Editing a minibinder against an HxlR family regulator

A phenylalanine on a largely hydrophobic helix face stood out at this site on the DNA-binding HxlR family transcriptional regulator from Methanococcus maripaludis. All structures and binding effects here were computed, and none was checked by experiment.

Target sequence: MILKVLSKKNMKEILELLYKHDELYFSQFLQKLGLNHNTISRVLNELIDLEMVSKREDDTGGHKLSKTYYKITEKGKKVIIFYELESVFEDLKPDQKIVYQIVSK

Starting minibinder, 81 residues: DLRFKAKNYREMLMYLHETILSLIDKIKAGEKEAEQTVIIKLEDTGDELEVAIRAVYDEDSGKIYTYLSINGGPPIQILPQ

Folding the sequences together gives this model.
């Protein structure tokens, strides 16, 4: 279904970060990526709409500093496999002196 | 062995991705190991390559490891599931 890979650089970066760290709250994205607040918020909301990321509210029983945590879903992990596959084949391109063999029939 | 004619590099990657997911699904259905070899012909370049894919369930870690071998080369591990 989502076989047309997300082409936006910011989506890949955020999804891979969540894969690496499992779960992050919003300010950690600001700290780790050097992107502005609006960019991160928009990308996270799009990933949530695509069901690649889920969010949860950590309500500590009070009413103060509730944190929203973001976590990669199983669907998002399937997209990570595509990014990894793409990376494997990018390393084989001719400028890295890797030669494709013609397979004999 | 399966043969696939890919219009371009992107279509090849999409086909291989679906094949990997299919092997992972076999492991989740109870198989301890699943494999598939695909011969890909890239129509835009005329290149042909052989991709051997193997997925293995590791009982000690509980994870599924996936390996690719391209044209008989050394296996390359994809992030485990």
């Amino acid at each position: 279904m989502i076989l047309k890979v997300l082409s936006k650089k910011n989506m890949k970066e955020i999804l891979e970060l969540l894969y690496k760290h499992d779960e992050l709250y919003f300010s950690q994205f600001l700290q780790k990526l050097g992107l502005n607040h609006n960019t991160i918020s928009r990308v996270l909301n799009e990933l949530i709409d695509l069901e690649m990321v889920s969010k949860r509210e950590d309500d500590t029983g009070g009413h103060k500093l509730s944190k929203t945590y973001y976590k990669i879903t199983e669907k998002g992990k399937k997209v990570i496999i595509f990014y990894e596959l793409e990376s494997v084949f990018e390393d084989l391109k001719p400028d890295q002196k890797i030669v494709y063999q013609i397979v004999s029939k | 062995d399966l043969r696939f004619k890919a219009k371009n590099y992107r279509e090849m990657l999409m086909y291989l991705h679906e094949t990997i997911l299919s092997l992972i699904d076999k492991i989740k259905a109870g198989e301890k190991e699943a494999e598939q070899t695909v011969i890909i012909k890239l129509e835009d370049t005329g290149d042909e390559l052989e991709v051997a894919i193997r997925a293995v369930y590791d009982e000690d870690s509980g994870k599924i490891y996936t390996y690719l071998s391209i044209n008989g080369g050394p296996p390359i591990q994809i992030l485990p599931q």

That phenylalanine, target F89, met binder Y9, M12, L13 and L16 from helix 1 and I70 from strand 4. Further along the helix, binder H17, I20 and L21 covered target K78, I81, F82 and L85, while the binder's C-terminal loop reached target Y19, E84 and V88. Each step started from the best design so far.

1. I76F was predicted to weaken binding and was dropped. In the binder's C-terminal loop, both the branched isoleucine and the larger aromatic ring rested against target V88, so the contacts did not explain the loss.

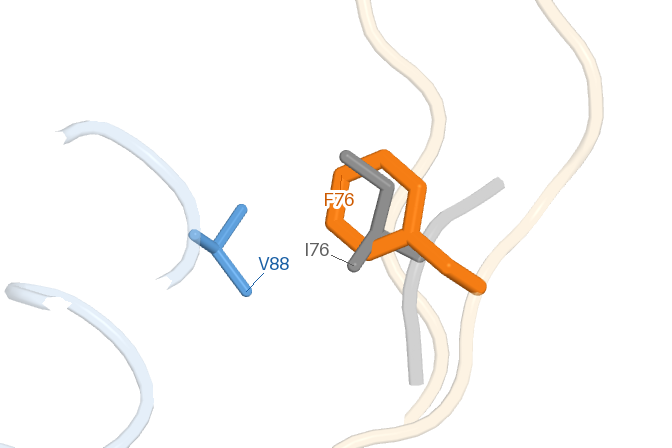
I76F beside target V88, with the old side chain gray, the new one orange and target residues blue. Each close-up shows one of several predicted models, with close polar atoms joined by dashes; the description keeps to bonds found in a majority of the models.

2. L79R left predicted affinity about level and was not kept. This loop position still lay against target Y19 and E84, and arginine added salt bridges to target E16 and E84. Binder R10 also reached target L3. The cost of pulling charged groups from water may have offset the new pairing.

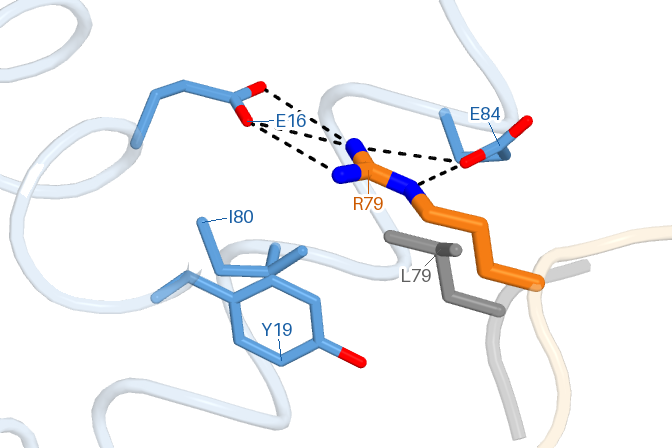
L79R with target E16, Y19, I80 and E84.

3. With L13Y, computed binding went down sharply, so leucine stayed. From helix 1 it had nestled among target F82, L85, E86 and F89, whereas the variant could not be placed reliably. Tyrosine was probably too bulky for that mostly nonpolar hollow.

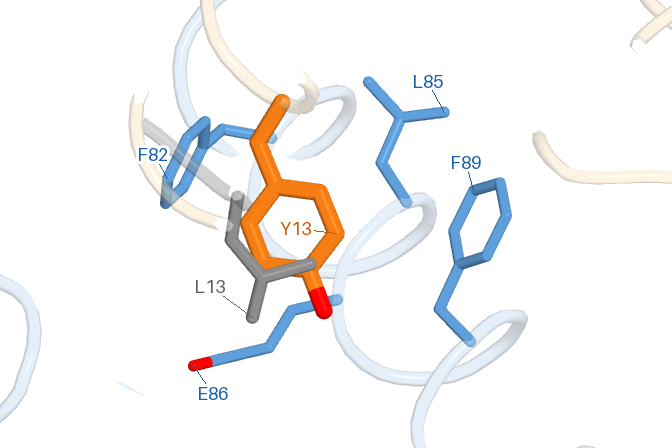
L13Y among target F82, L85, E86 and F89.

4. V51I made little difference to computed binding and was set aside. The longer side chain on strand 3 turned a glancing touch on target F89 into real packing, apparently too small an addition to matter on an already well-covered ring.

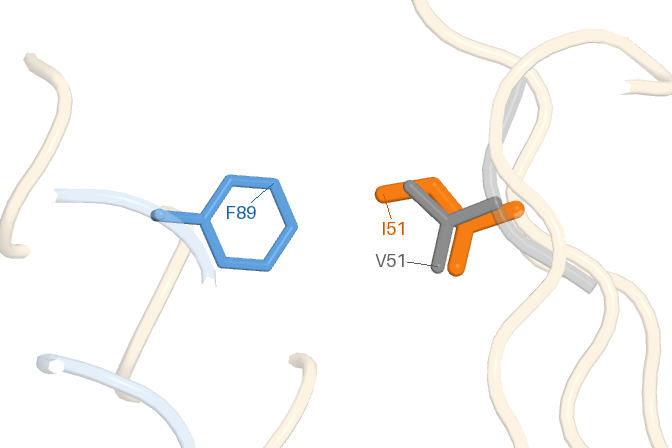
V51I next to target F89.

5. H17W was expected to enhance affinity and joined the best design so far. Like histidine, tryptophan on helix 1 hydrogen-bonded to the backbone of target K78 and contacted target I81 and F82, but it also lay against K78. It likely helped by burying more surface while retaining a ring NH donor.

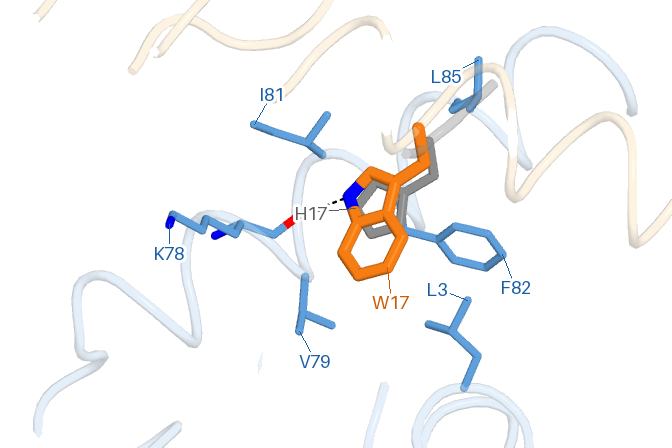
H17W with target K78, I81, F82 and neighbors.

6. After P80G, predicted affinity held steady, and proline stayed. This loop residue hydrogen-bonded to target Y19 through its own backbone, which glycine could do without the ring.

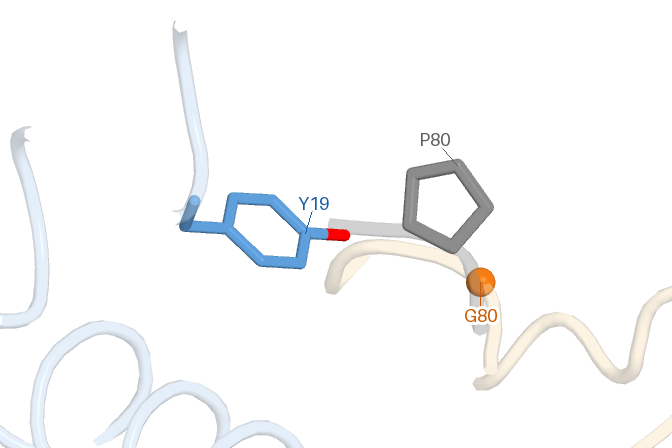
P80G beside target Y19.

7. W17F/P74I/L79F was predicted to weaken binding greatly and was discarded. Binder F17 preserved the packing but, having no side-chain donor, lost the hydrogen bond to target K78. Loop position 74 made no lasting contact either way. Binder F79 traded target E84 for I80 and I81, and binder Q81 left target I81, while binder L68 gained target F89. The missing hydrogen bond was a plausible cause, though not an isolated one.

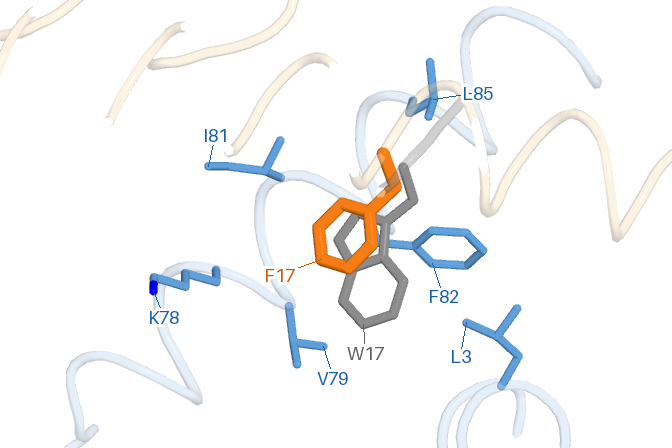
W17F with target K78, I81, F82 and neighbors.

8. L79F alone left computed binding essentially unchanged and was not adopted. The ring again kept target Y19 and exchanged E84 for I80 and I81, while binder Q81 moved from target I81 to E84. This suggested that the previous loss involved W17F, P74I or the combination.

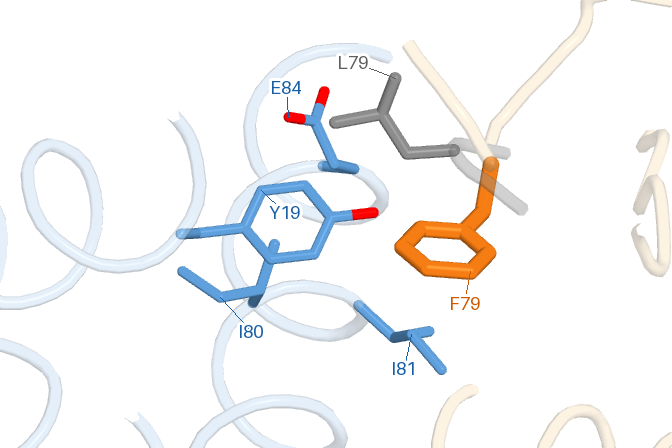
L79F with target Y19, I80, I81 and E84.

9. I76L had no clear effect on predicted affinity, so isoleucine remained. Leucine only grazed target V88, implying that close packing by this loop residue contributed little.

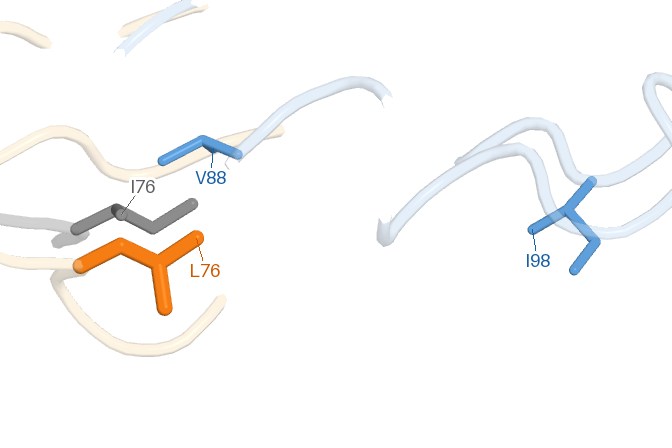
I76L near target V88 and I98.

10. With K28N, computed binding stayed about the same, and the edit was dropped. Lysine on helix 1 had merely brushed target E74, and the shorter, neutral asparagine had no stable partner, so there was probably little to lose. Elsewhere, binder W17 picked up target L6.

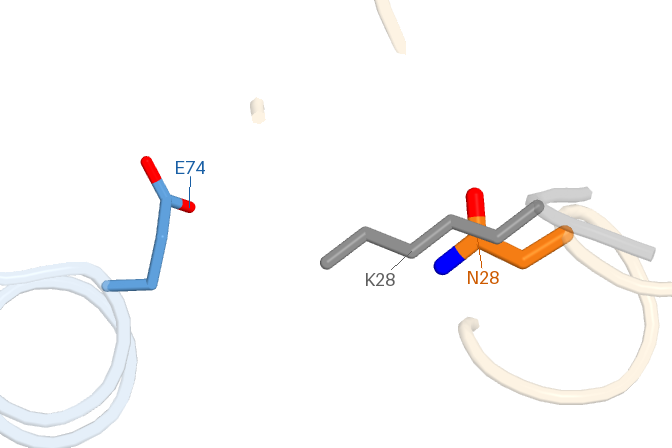
K28N near target E74.

11. I20R/I70L/I78L was expected to reduce affinity severely and was rejected. Binder I20 on helix 1 had covered target I81 and L85, I70 on strand 4 had met target F89 and L92, and I78 in the loop had leaned on target E84. The variant had no dependable bound arrangement. Forcing arginine's charge onto a hydrophobic patch was a likely problem, but the edits were never separated.

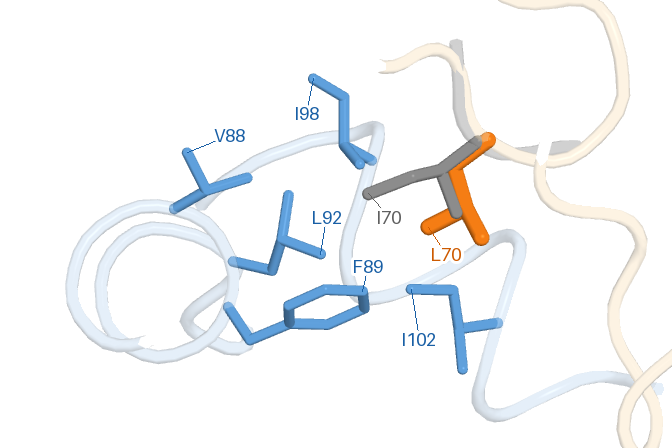
I70L laid onto the earlier design's pose, near target V88, F89 and L92.

12. Y9L/R10Y/D47Q hardly moved predicted affinity and was not carried forward. On helix 1, position 9 switched from target F89 to L92 and K93. Positions 10 and 47 (strand 3), previously unengaged, skimmed target L3 and F82, and target L92, respectively. Binder M14, W17 and L68 gained packing too, yet the rearrangement brought no net benefit.

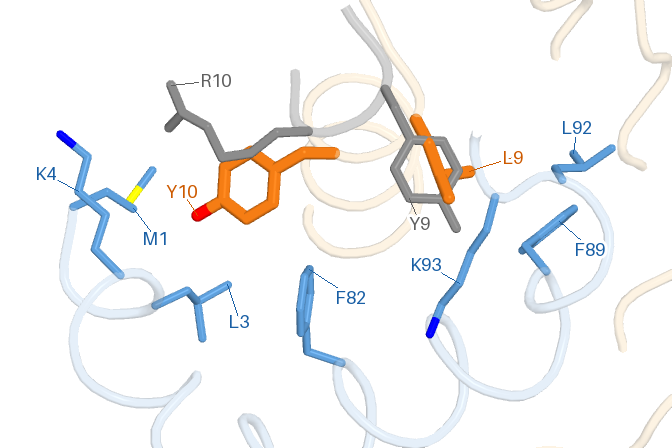
R10Y and Y9L with target L3, F82, F89, L92 and K93.

13. With L79A, predicted affinity rose, and the edit joined H17W in the best design so far. Alanine kept target Y19 and E84, added target I80, and formed a hydrogen bond from its backbone to E84. The small side chain presumably let the loop settle closer than leucine, arginine or phenylalanine had. The gain came despite binder K28 approaching the similarly charged target K78.

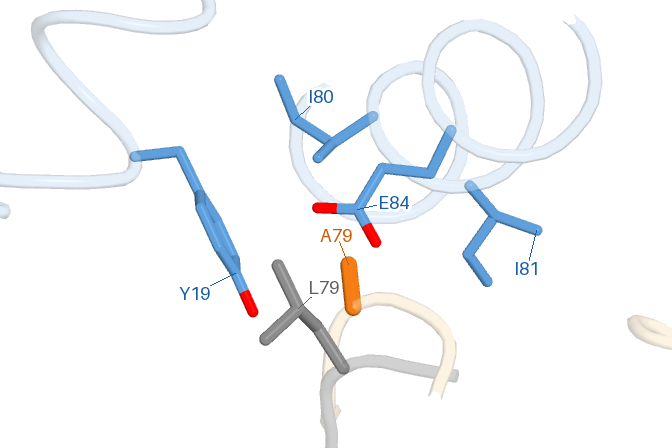
L79A with target Y19, I80, I81 and E84.

14. After E50P/V51L/L68F, predicted affinity fell steeply, and none of the edits was kept. On strand 3, position 50 stayed off the target and position 51 shifted its faint contact from target F89 to L85. On strand 4, a light touch on target L85 and F89 became F68 pressing against I81 and L85. The binder moved, separating its I70, I78 and A79 from target L92, E84 and Y19, although its D1 gained target Q101 and V103. Proline may have distorted the strand, or the added bulk may have displaced the binder.

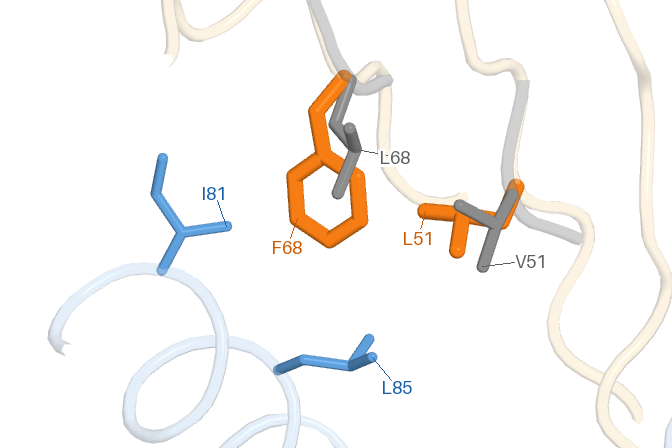
L68F and V51L near target I81 and L85, with the old binder laid onto the new pose.

15. M14E/G72N/P80S was expected to reduce affinity and was left behind. Binder E14 on helix 1 still met target L3, loop residue N72 newly brushed target Y100, and S80 retained the backbone bond to target Y19. Binder W17, L49 and L68 gained contacts, but A79 lost target I80 and Q81 lost target K77. A carboxylate against leucine or a loosened tail could have been responsible.

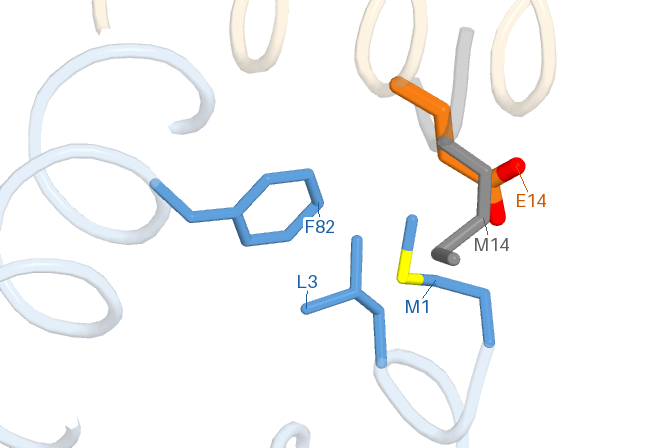
M14E with target M1, L3 and F82.

16. R3L was neutral for computed binding and was not retained. Neither arginine nor leucine at this strand 1 position made sustained contact with the target.

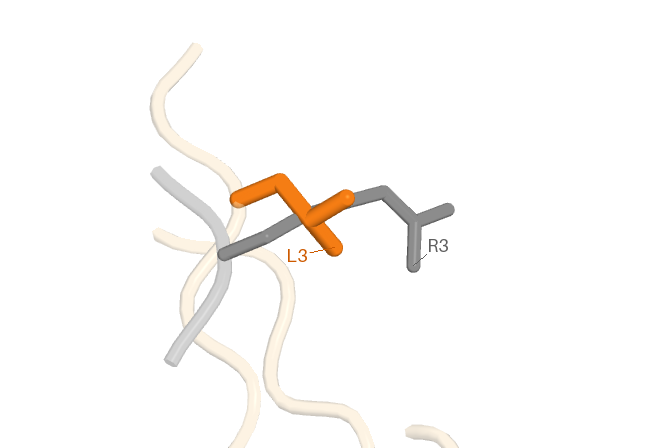
R3L, with no target residue close enough to be drawn.

17. I76Y left predicted affinity roughly where it was, so isoleucine stayed. Both residues sat against target V88. Since tyrosine was tolerated, ring size alone seemed a poor explanation for I76F, although the surrounding design had since changed.

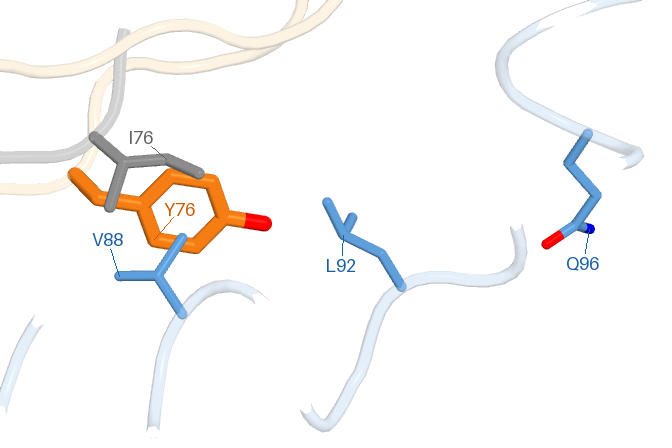
I76Y with target V88, L92 and Q96.

18. With L13F, computed binding went down, and leucine was retained. The ring kept target F82, E86 and F89 but lost L85. Together with L13Y, this suggested that the hollow suited a branched aliphatic side chain better than a flat ring.

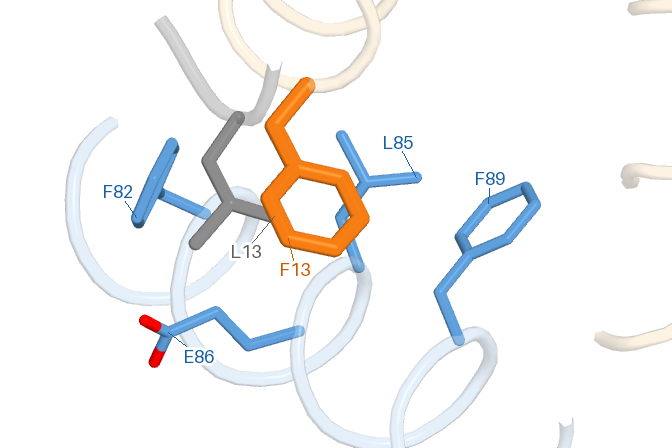
L13F among target F82, L85, E86 and F89.

19. R3L/E18K/L42E was predicted to strengthen binding and was kept. None of these positions had steadily engaged the target before. Now the pose shifted: binder L3 paired backbone to backbone with target I102 and lay against V103 and S104, while binder E42 on strand 2 met target I98 and Y100. Binder K18 on helix 1 remained unengaged. Binder D1 and F4 added backbone bonds to target S104 and I102, whereas binder M12, I70 and A79 lost packing against target F89, L92 and E84. The new strand pairing probably outweighed those losses. R3L alone had been neutral, so no single edit could be credited.

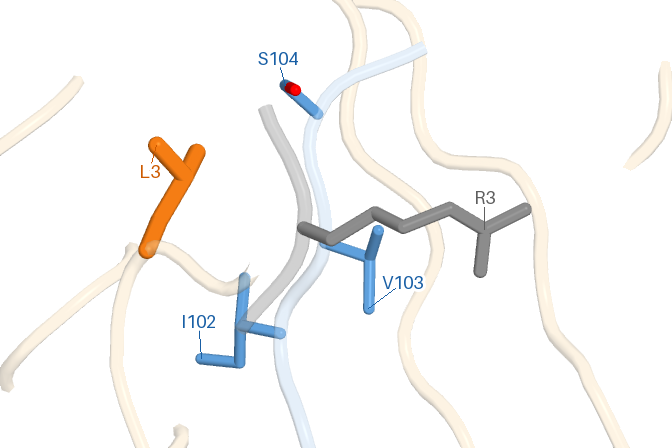
R3L with target I102, V103 and S104, with the old binder laid onto the new pose.

The best design overall carried R3L/H17W/E18K/L42E/L79A. Its predicted affinity was far above that of the start, and its interface was modeled with confidence.

Final sequence: DLLFKAKNYREMLMYLWKTILSLIDKIKAGEKEAEQTVIIKEEDTGDELEVAIRAVYDEDSGKIYTYLSINGGPPIQIAPQ

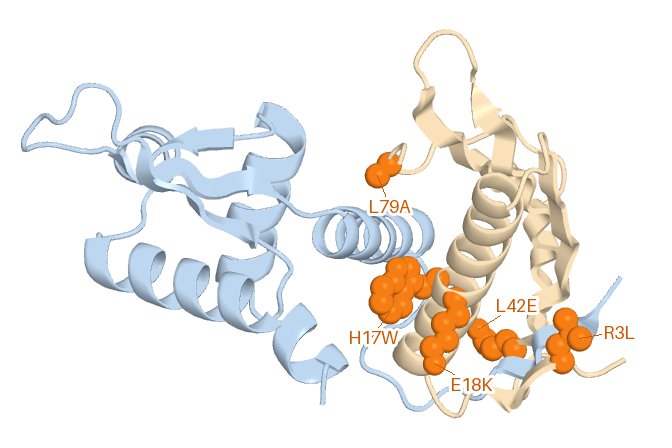
The final complex, with the target pale blue, the binder pale orange and side chains that differ from the start as orange spheres.

The predictions favored a hydrophobic binder face over target I81, F82, L85 and F89, built from binder Y9, L13, L16, W17 and I20 and supported by L49, V51 and I70. Position 13 did best with leucine, and position 17 with a large ring that could also donate a hydrogen bond to the backbone of target K78. In the tail, they favored a small residue at position 79, with the binder backbone bonding to target E84 and Y19. The best model also paired backbones along target V99 to S104, using binder D1, L3, F4 and A6 together with I39, K41 and E43.

The predictions argued against aromatics at binder position 13 and phenylalanine at 76. Less certainly, because the edits came in groups, they disfavored charge at 14 or 20, losing the donor at 17, proline at 50 and extra bulk at 68. Added salt bridges from position 79 and closer packing from position 51 brought no computed gain.